# Designing a minibinder against AvrRpt2

The target is the cysteine protease avirulence protein AvrRpt2 from Pseudomonas syringae pv. tomato.

Target sequence: GWFKKKSSKHETGGSSANADSSSVASDSTEKPLFRLTHVPYVSQGNERMGCWYACARMVGHSVEAGPRLGLPELYEGREGPAGLQDFSDVERFIHNEGLTRVDLPDNERFTHEELGALLYKHGPIIFGWKTPNDSWHMSVLTGVDKETSSITFHDPRQGPDLAMPLDYFNQRLAWQVPHAMLYR

Starting binder sequence: MKIEYEEINGNMVVRVFLDDGSEASIHVYKDEDMVVIFYWPKENGKLKPGSALEMPLEELKKLAQ

The two are predicted to dock like this:
Amino acid sequence: GWFKKKSSKHETGGSSANADSSSVASDSTEKPLFRLTHVPYVSQGNERMGCWYACARMVGHSVEAGPRLGLPELYEGREGPAGLQDFSDVERFIHNEGLTRVDLPDNERFTHEELGALLYKHGPIIFGWKTPNDSWHMSVLTGVDKETSSITFHDPRQGPDLAMPLDYFNQRLAWQVPHAMLYR
Amino acid sequence: MKIEYEEINGNMVVRVFLDDGSEASIHVYKDEDMVVIFYWPKENGKLKPGSALEMPLEELKKLAQ
């Protein structure tokens, strides 16, 4: 599918630059629970391949109106959206929806503090992950809870306001693609 | 014990609130023949970090036989 040889290499500058967050530790250590409360839920319905479209609508609903079709040609002749076919589709999706990639850590692990800071700074975040049977899927990260070591998310397939353990999130995230996490 | 059900387009999430205050959520991926169970224990009045268990749906059906 949309998975490709990873080019989202660890960027030493990104990690080192964020070392300044330790000098501003109050931001990451003072937010044991952070949850966005105004992220609307959009279901993908029966459109098995429509998760990317639904996620784009969820992160974009609070911004000024504009075309939110992503890739309209994937709807042509269909009852709903087709899946993203290759990196070209992904690049156009990112461009058309005004999305930015999150720099992924080299150790393939986000901490509660890192996710909280990202959510505080950027709002809701689209994340790509493998479902239990290794199918690729997208959902929207909405919160973190340090006490339970959990994240909260909207899943266009299974419903709003779901939670999973942080360890499970880290296990399933699509680490091998540079667009594993996207924000607007 | 309290159980809440929600089904969206044939996909089901079951939330379980146990008498000791621990919580679980059961996510059914019917098209993938998989179930994921998340469990957050409660200790000393507080929910603790959760864990996950994945298994084929057919194996759960055998237990109900």

Every structure and binding outcome described here is a computed prediction rather than a measurement.

## 1. Positions 9 and 29

Binder Asn9 hydrogen-bonds to target Ser43 and touches Gly45, while binder Tyr29 meets target Thr131, Pro132 and Gln158. What follows from changing asparagine 9 to aspartate and tyrosine 29 to phenylalanine?

Result: Predicted binding is essentially unchanged, so the starting design remains the incumbent. The aspartate hydrogen-bonds to target Asn46 instead. The phenylalanine keeps the ring's packing without its hydrogen bond to target Gln158, suggesting the hydroxyl is dispensable.

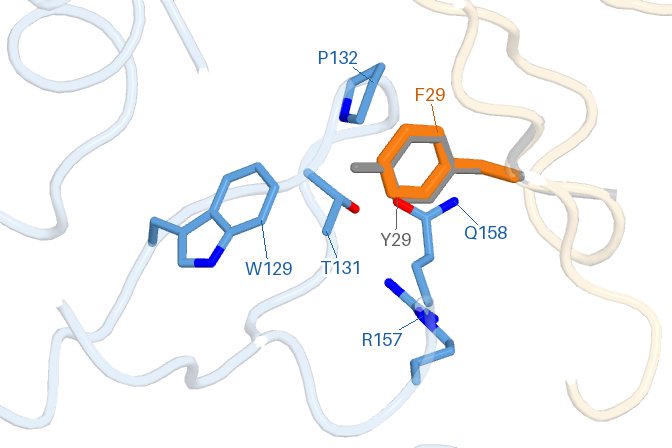
Tyrosine 29 to phenylalanine, with the old side chain in gray, the new in orange, and target residues including Pro132 and Gln158 in blue. Each close-up shows one of several predicted models, with close polar atoms joined by dashes; a bond that most other predictions lack is treated as absent in the text.

## 2. Positions 34 and 47

Binder Met34 lies against target Pro132 and Asn133, and binder Leu47 against target Thr148. How does a candidate fare with methionine 34 to valine and leucine 47 to asparagine?

Result: It scores far below the incumbent and is dropped. The valine reaches only target Pro132, while the asparagine keeps target Thr148 and hydrogen-bonds to Glu147. Reduced nonpolar surface may be the cost, though neither replacement is isolated.

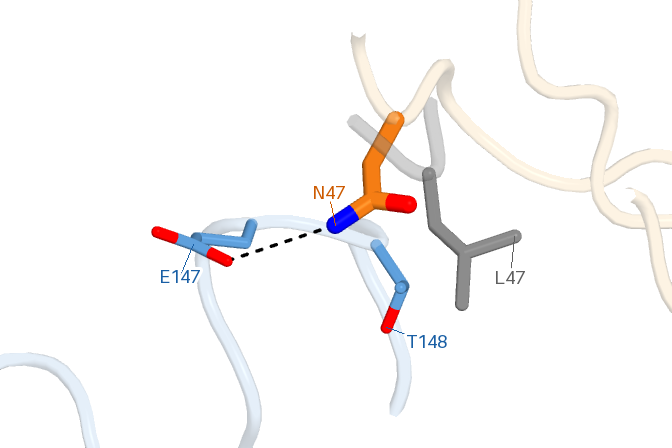
Leucine 47 to asparagine, beside target Glu147 and Thr148.

## 3. Positions 15, 29 and 50

Binder Arg15 and Gly50 hydrogen-bond to the target backbone at Asp161 and Thr148, respectively, and binder Tyr29 spans target Pro132 and Gln158. What happens with arginine 15 to glutamate, tyrosine 29 to serine and glycine 50 to aspartate?

Result: Computed binding goes down, and the incumbent stays. Both backbone bonds disappear, the glutamate touches target Trp2, and the serine only grazes target Arg157 and Gln158. Any of these losses could contribute.

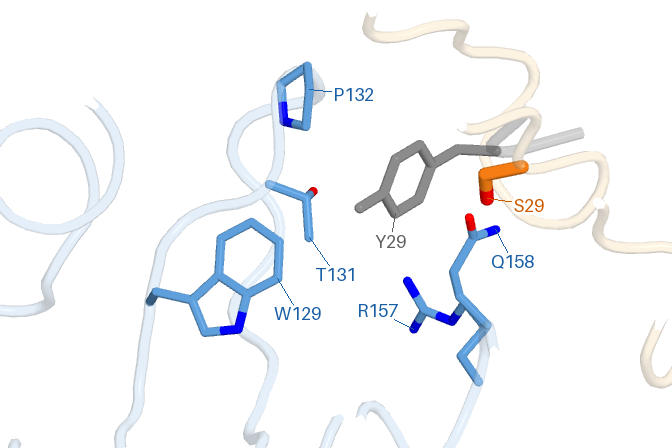
Tyrosine 29 to serine, with target Pro132, Arg157 and Gln158.

## 4. Position 23

Glu23, on the binder's third strand, has no lasting contact with the target. What is the effect of glutamate 23 to valine?

Result: Predicted binding is improved, and this candidate becomes the incumbent. The valine rests against target Phe3, and binder Glu4 and Arg15 gain hydrogen bonds to the nearby target backbone. Valine favors strands and may suit this aromatic neighborhood better than a charge does.

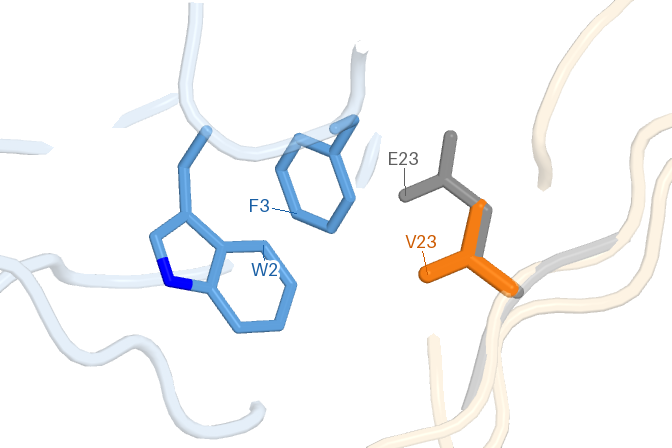
Glutamate 23 to valine, near target Trp2 and Phe3.

## 5. Position 17

On the second strand, binder Phe17 leans on target Lys4 and Lys5. Does changing phenylalanine 17 to methionine matter?

Result: The candidate scores about level with the incumbent and is not kept. The methionine makes no persistent target contact, so the ring's packing probably contributes little.

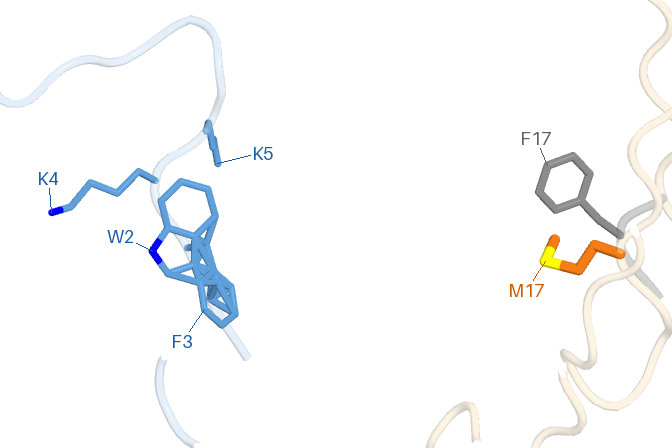
Phenylalanine 17 to methionine, with target Trp2 through Lys5.

## 6. Positions 8, 9 and 34

Binder Ile8 touches target Gln158 and Gly159, binder Asn9 bonds to target Ser43 and the Pro156 and Arg157 backbone, and binder Met34 covers target Pro132 and Asn133. What comes of isoleucine 8 to serine, asparagine 9 to histidine and methionine 34 to threonine?

Result: Computed binding holds about steady, and the incumbent remains. The serine retains target Gln158, the histidine bonds to target Ser43, and the threonine retains target Pro132, which may be enough.

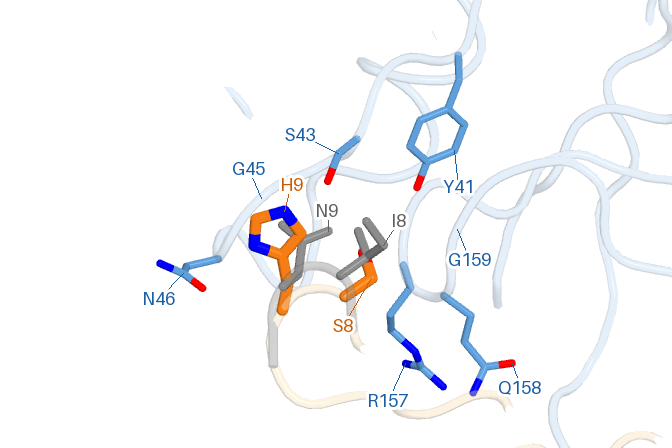
Isoleucine 8 to serine and asparagine 9 to histidine, near target Ser43, Gly45 and Gln158.

## 7. Positions 8 and 11

Binder Ile8 sits against target Gln158 and Gly159, and binder Asn11 hydrogen-bonds to the backbone of target Arg157. How do isoleucine 8 to valine and asparagine 11 to glutamine perform?

Result: The pair comes out slightly ahead in the prediction and is carried forward. The valine keeps the same partners, while the glutamine lies along target Arg157 and Gln158 without the backbone bond. These contacts do not clearly explain the small gain.

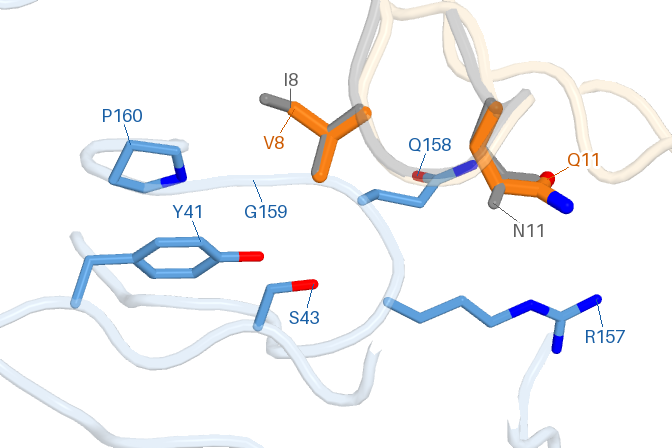
Isoleucine 8 to valine and asparagine 11 to glutamine, with target Arg157, Gln158 and Gly159.

## 8. Positions 29 and 34

Binder Tyr29 and Met34, on adjacent strands, both contact target Pro132. What do tyrosine 29 to phenylalanine and methionine 34 to lysine do together?

Result: The calculation strongly disfavors them, and both are discarded. No reliable binding arrangement emerges. Since the phenylalanine was tolerated in candidate 1, suspicion falls on the lysine, which would bring a charge against nonpolar target Pro132.

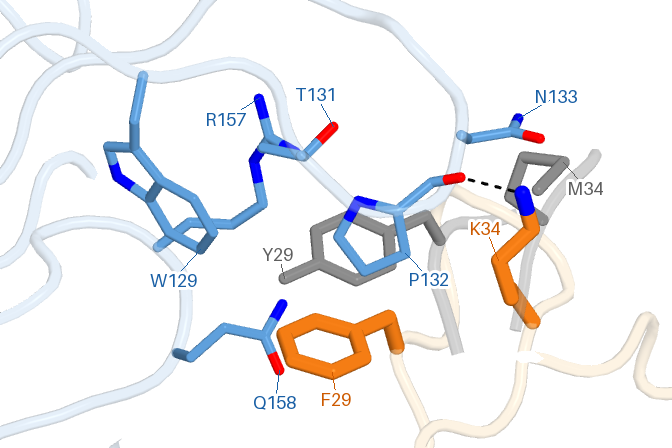
Tyrosine 29 to phenylalanine and methionine 34 to lysine, with target Pro132, Asn133 and Arg157.

## 9. Position 33

Asp33, at the start of the binder's fourth strand, has no regular target partner. What does aspartate 33 to glycine do?

Result: Predicted binding is about the same, and the aspartate stays. The glycine also has no stable partner, consistent with a position outside the interface.

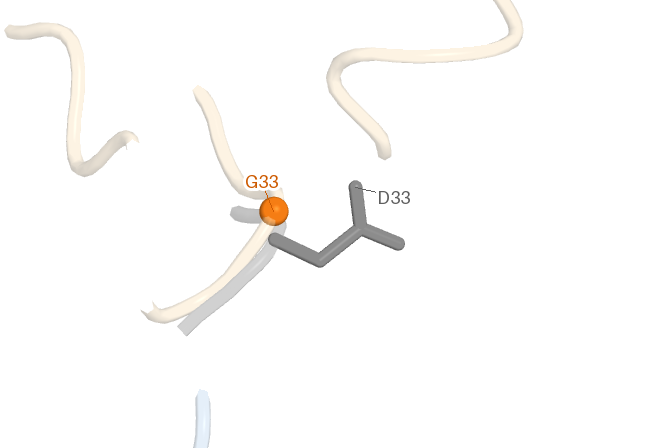
Aspartate 33 to glycine, with no target residue near enough to show.

## 10. Positions 9 and 38

Binder Asn9 hydrogen-bonds to target Ser43, Pro156 and Arg157, while binder Phe38 nestles against target Ala163, Met164, Pro165 and Tyr168. What follows from asparagine 9 to isoleucine and phenylalanine 38 to histidine?

Result: Computed binding goes down sharply, leaving the incumbent in place. The binder's placement becomes uncertain. Isoleucine cannot make side-chain hydrogen bonds, and histidine brings polarity to a hydrophobic patch, so either could be responsible.

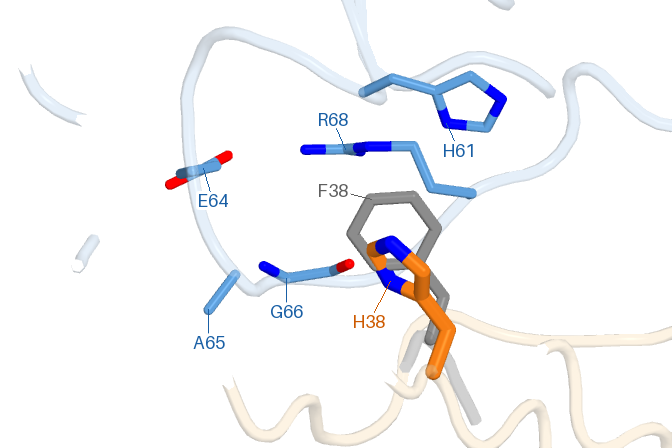
Phenylalanine 38 to histidine, drawn with target His61, Glu64 and Arg68.

## 11. Position 29

The ring of binder Tyr29 touches target Thr131, Pro132 and Gln158. How does tyrosine 29 to isoleucine compare?

Result: It roughly ties with the incumbent in the prediction and is not adopted. The isoleucine contacts only target Pro132, suggesting that nonpolar contact there can stand in for the ring.

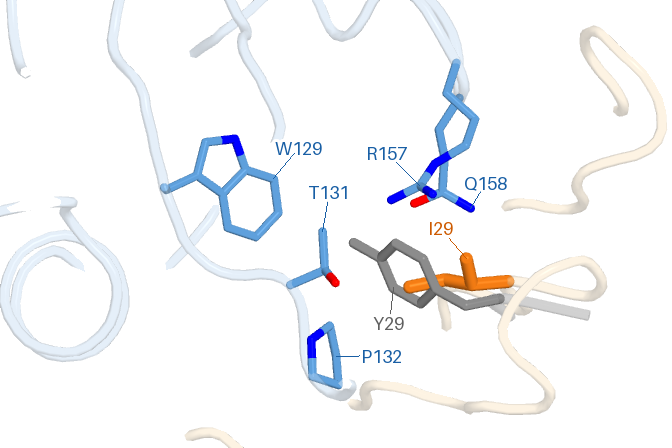
Tyrosine 29 to isoleucine, beside target Thr131, Pro132 and Gln158.

## 12. Positions 17 and 32

Binder Phe17 touches target Lys4 and Lys5. From a loop, binder Glu32 hydrogen-bonds to target Thr131 and Asn133 and forms a salt bridge with Arg157. What happens with phenylalanine 17 to tyrosine and glutamate 32 to leucine?

Result: Predicted binding is reduced, and neither is kept. The tyrosine shifts to target Trp2. The leucine still touches target Thr131 and Asn133 but loses the hydrogen bonds and salt bridge, a plausible though unisolated cause.

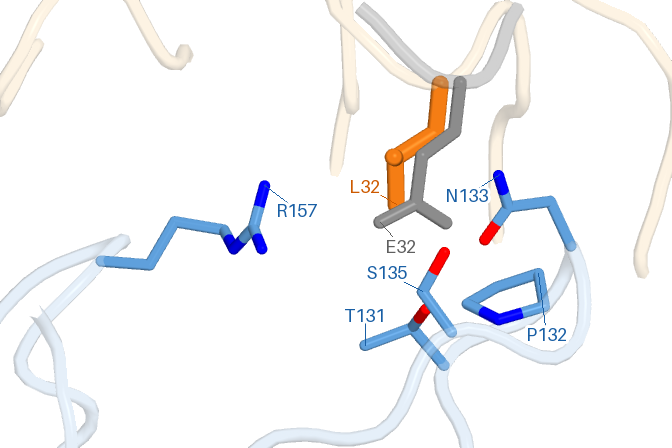
Glutamate 32 to leucine, with target Thr131, Asn133 and Arg157.

## 13. Position 49

Pro49, in a binder loop, rests on target Ser149. What is the effect of proline 49 to glutamine?

Result: The calculation has no clear preference, so the proline remains. The glutamine hydrogen-bonds to target Asp167, perhaps offsetting the packing this loop loses at target Thr148 and Ser149.

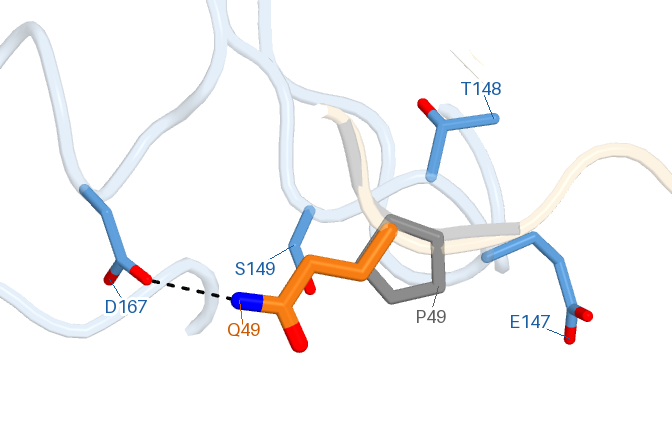
Proline 49 to glutamine, near target Thr148, Ser149 and Asp167.

## 14. Position 11

Binder Gln11, on the second strand, lies along target Arg157 and Gln158. How does glutamine 11 to leucine fare?

Result: This candidate comes out behind in the prediction and is set aside. The leucine keeps target Arg157 but loses Gln158. An amide probably suits this polar loop better than a hydrocarbon does.

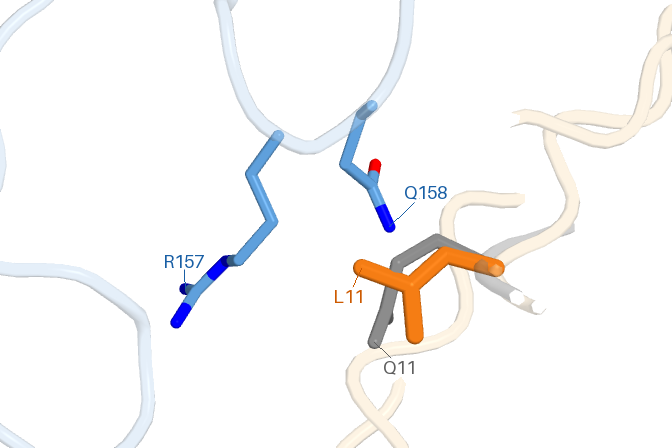
Glutamine 11 to leucine, beside target Arg157 and Gln158.

## 15. Position 25

Binder Ser25, on the third strand, touches target Trp2. What comes of serine 25 to phenylalanine?

Result: Computed binding hardly moves, and the incumbent stands. The ring reaches target Phe3 and Ala163, while contacts with target Lys5 and Lys6 are lost or rearranged. The gains and losses may cancel.

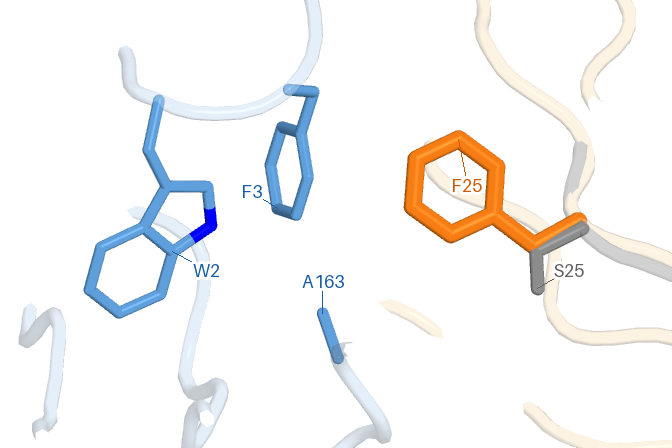
Serine 25 to phenylalanine, with target Trp2, Phe3 and Ala163.

## 16. Position 29

Binder Tyr29 still sits among target Thr131, Pro132 and Gln158. What does tyrosine 29 to leucine do?

Result: It scores slightly above the incumbent and takes its place. The leucine touches both target Pro132 and Gln158, whereas isoleucine reached only the proline, and binder Glu32 gains packing against target Thr131. Leucine's shape may fit this gap a little better.

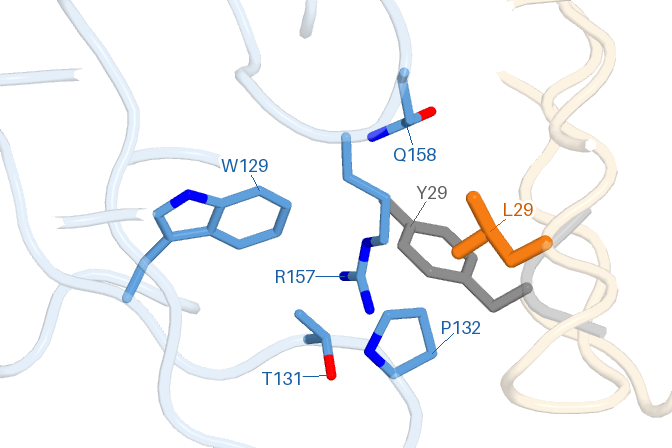
Tyrosine 29 to leucine, with target Thr131, Pro132 and Gln158.

## 17. Positions 4, 36 and 50

Binder Glu4 and Gly50 bond to the target backbone at Lys6 and Thr148, respectively, and binder Val36 contacts target Pro132 and Tyr168. What follows from glutamate 4 to asparagine, valine 36 to tyrosine and glycine 50 to phenylalanine?

Result: Predicted binding is greatly reduced, and all three are dropped. The modelled complex is too uncertain to assign contacts. Large rings replacing small residues might crowd the interface, but no single replacement can be blamed.

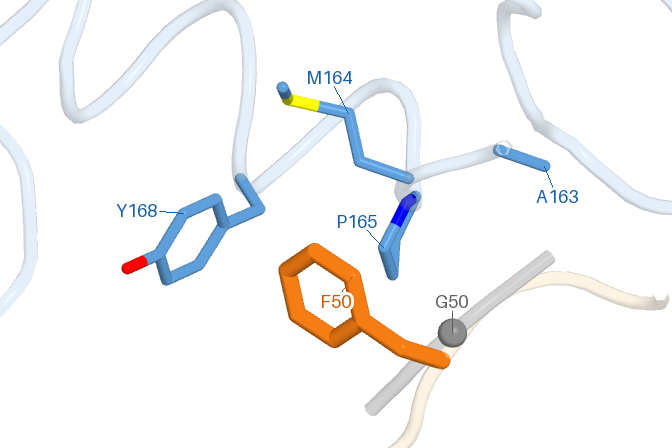
Glycine 50 to phenylalanine, drawn with target Ala163, Met164, Pro165 and Tyr168.

## 18. Positions 6, 25 and 60

Binder Glu6 only brushes target Lys6, binder Ser25 touches target Trp2, and Leu60 in the binder's helix has no consistent target contact. How do glutamate 6 to glutamine, serine 25 to alanine and leucine 60 to phenylalanine perform?

Result: The calculation favors this candidate, which becomes the incumbent. The glutamine hydrogen-bonds to the backbone of target Gln158 and Pro160, the alanine keeps target Trp2, and the phenylalanine stays off the interface. Binder Trp40 also regains a bond to target Ser150. The added bonds may explain the gain, though the replacements were not tested separately.

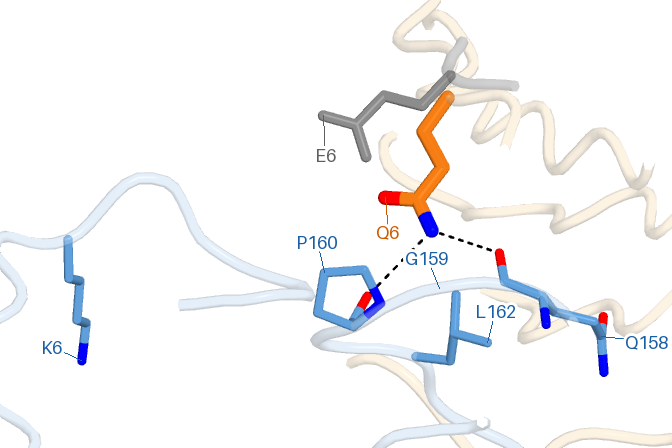
Glutamate 6 to glutamine, near target Lys6, Gln158 and Pro160.

## 19. Position 6

From the first strand, binder Gln6 hydrogen-bonds to the backbone of target Gln158 and Pro160. What happens with glutamine 6 to tyrosine?

Result: Computed binding goes down steeply, so the glutamine stays. The tyrosine lies against target Pro160 without those bonds, and binder Asn9 loses its bonds to target Ser43 and Pro156. The bulky ring probably disturbs a polar network that the amide supports.

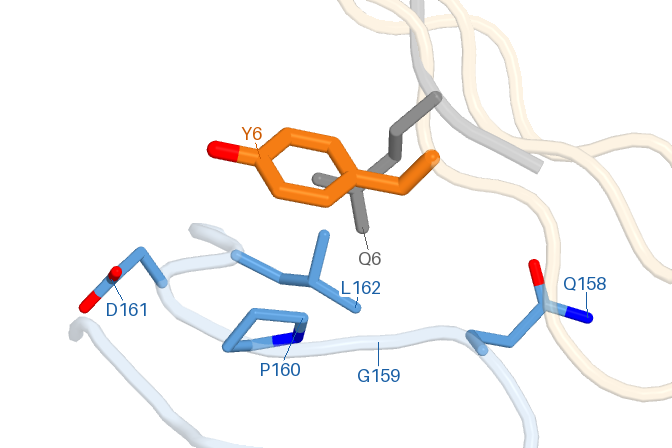
Glutamine 6 to tyrosine, beside target Gln158, Gly159 and Pro160.

## The resulting design

Candidate 18 is the best overall, scoring far above the starting design with a confidently predicted interface. It carries glutamate 6 to glutamine, isoleucine 8 to valine, asparagine 11 to glutamine, glutamate 23 to valine, serine 25 to alanine, tyrosine 29 to leucine and leucine 60 to phenylalanine.

Final binder sequence: MKIEYQEVNGQMVVRVFLDDGSVAAIHVLKDEDMVVIFYWPKENGKLKPGSALEMPLEEFKKLAQ

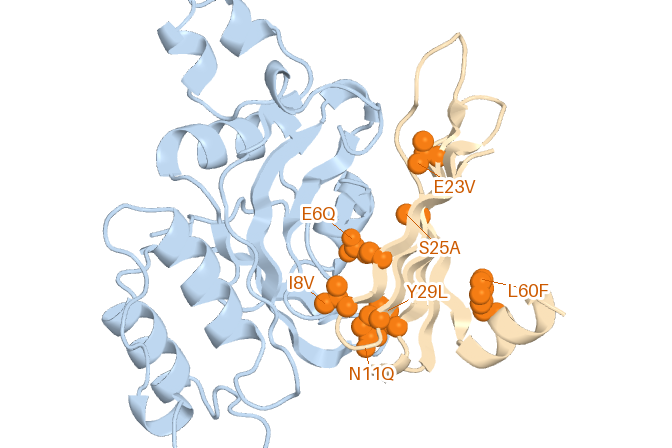
The final complex, with the target in pale blue, the binder in pale orange, and side chains that differ from the start as orange spheres.

## What this target wants from a binder

Along the target loop from Pro156 to Pro160, the predictions favor polar partners: binder Gln6 and Asn9 for backbone hydrogen bonds, Gln11 alongside, and Glu32 for a salt bridge with target Arg157.

Around target Pro132 and from target Ala163 to Tyr168, they favor nonpolar packing by binder Leu29, Met34, Val36, Phe38 and Trp40, bordered by binder Glu54 pairing with target Arg172. Of these binder positions, only 29 was varied alone, so the rest depend on modelled contacts or combined replacements. Valine is also favored over glutamate at binder position 23, although its contact with target Phe3 does not persist.

The predictions argue directly against tyrosine at binder position 6 and leucine at 11. Combined replacements suggest, less firmly, avoiding serine at 29, leucine at 32, lysine at 34, polar residues at 38 and 47, and large rings at 36 and 50.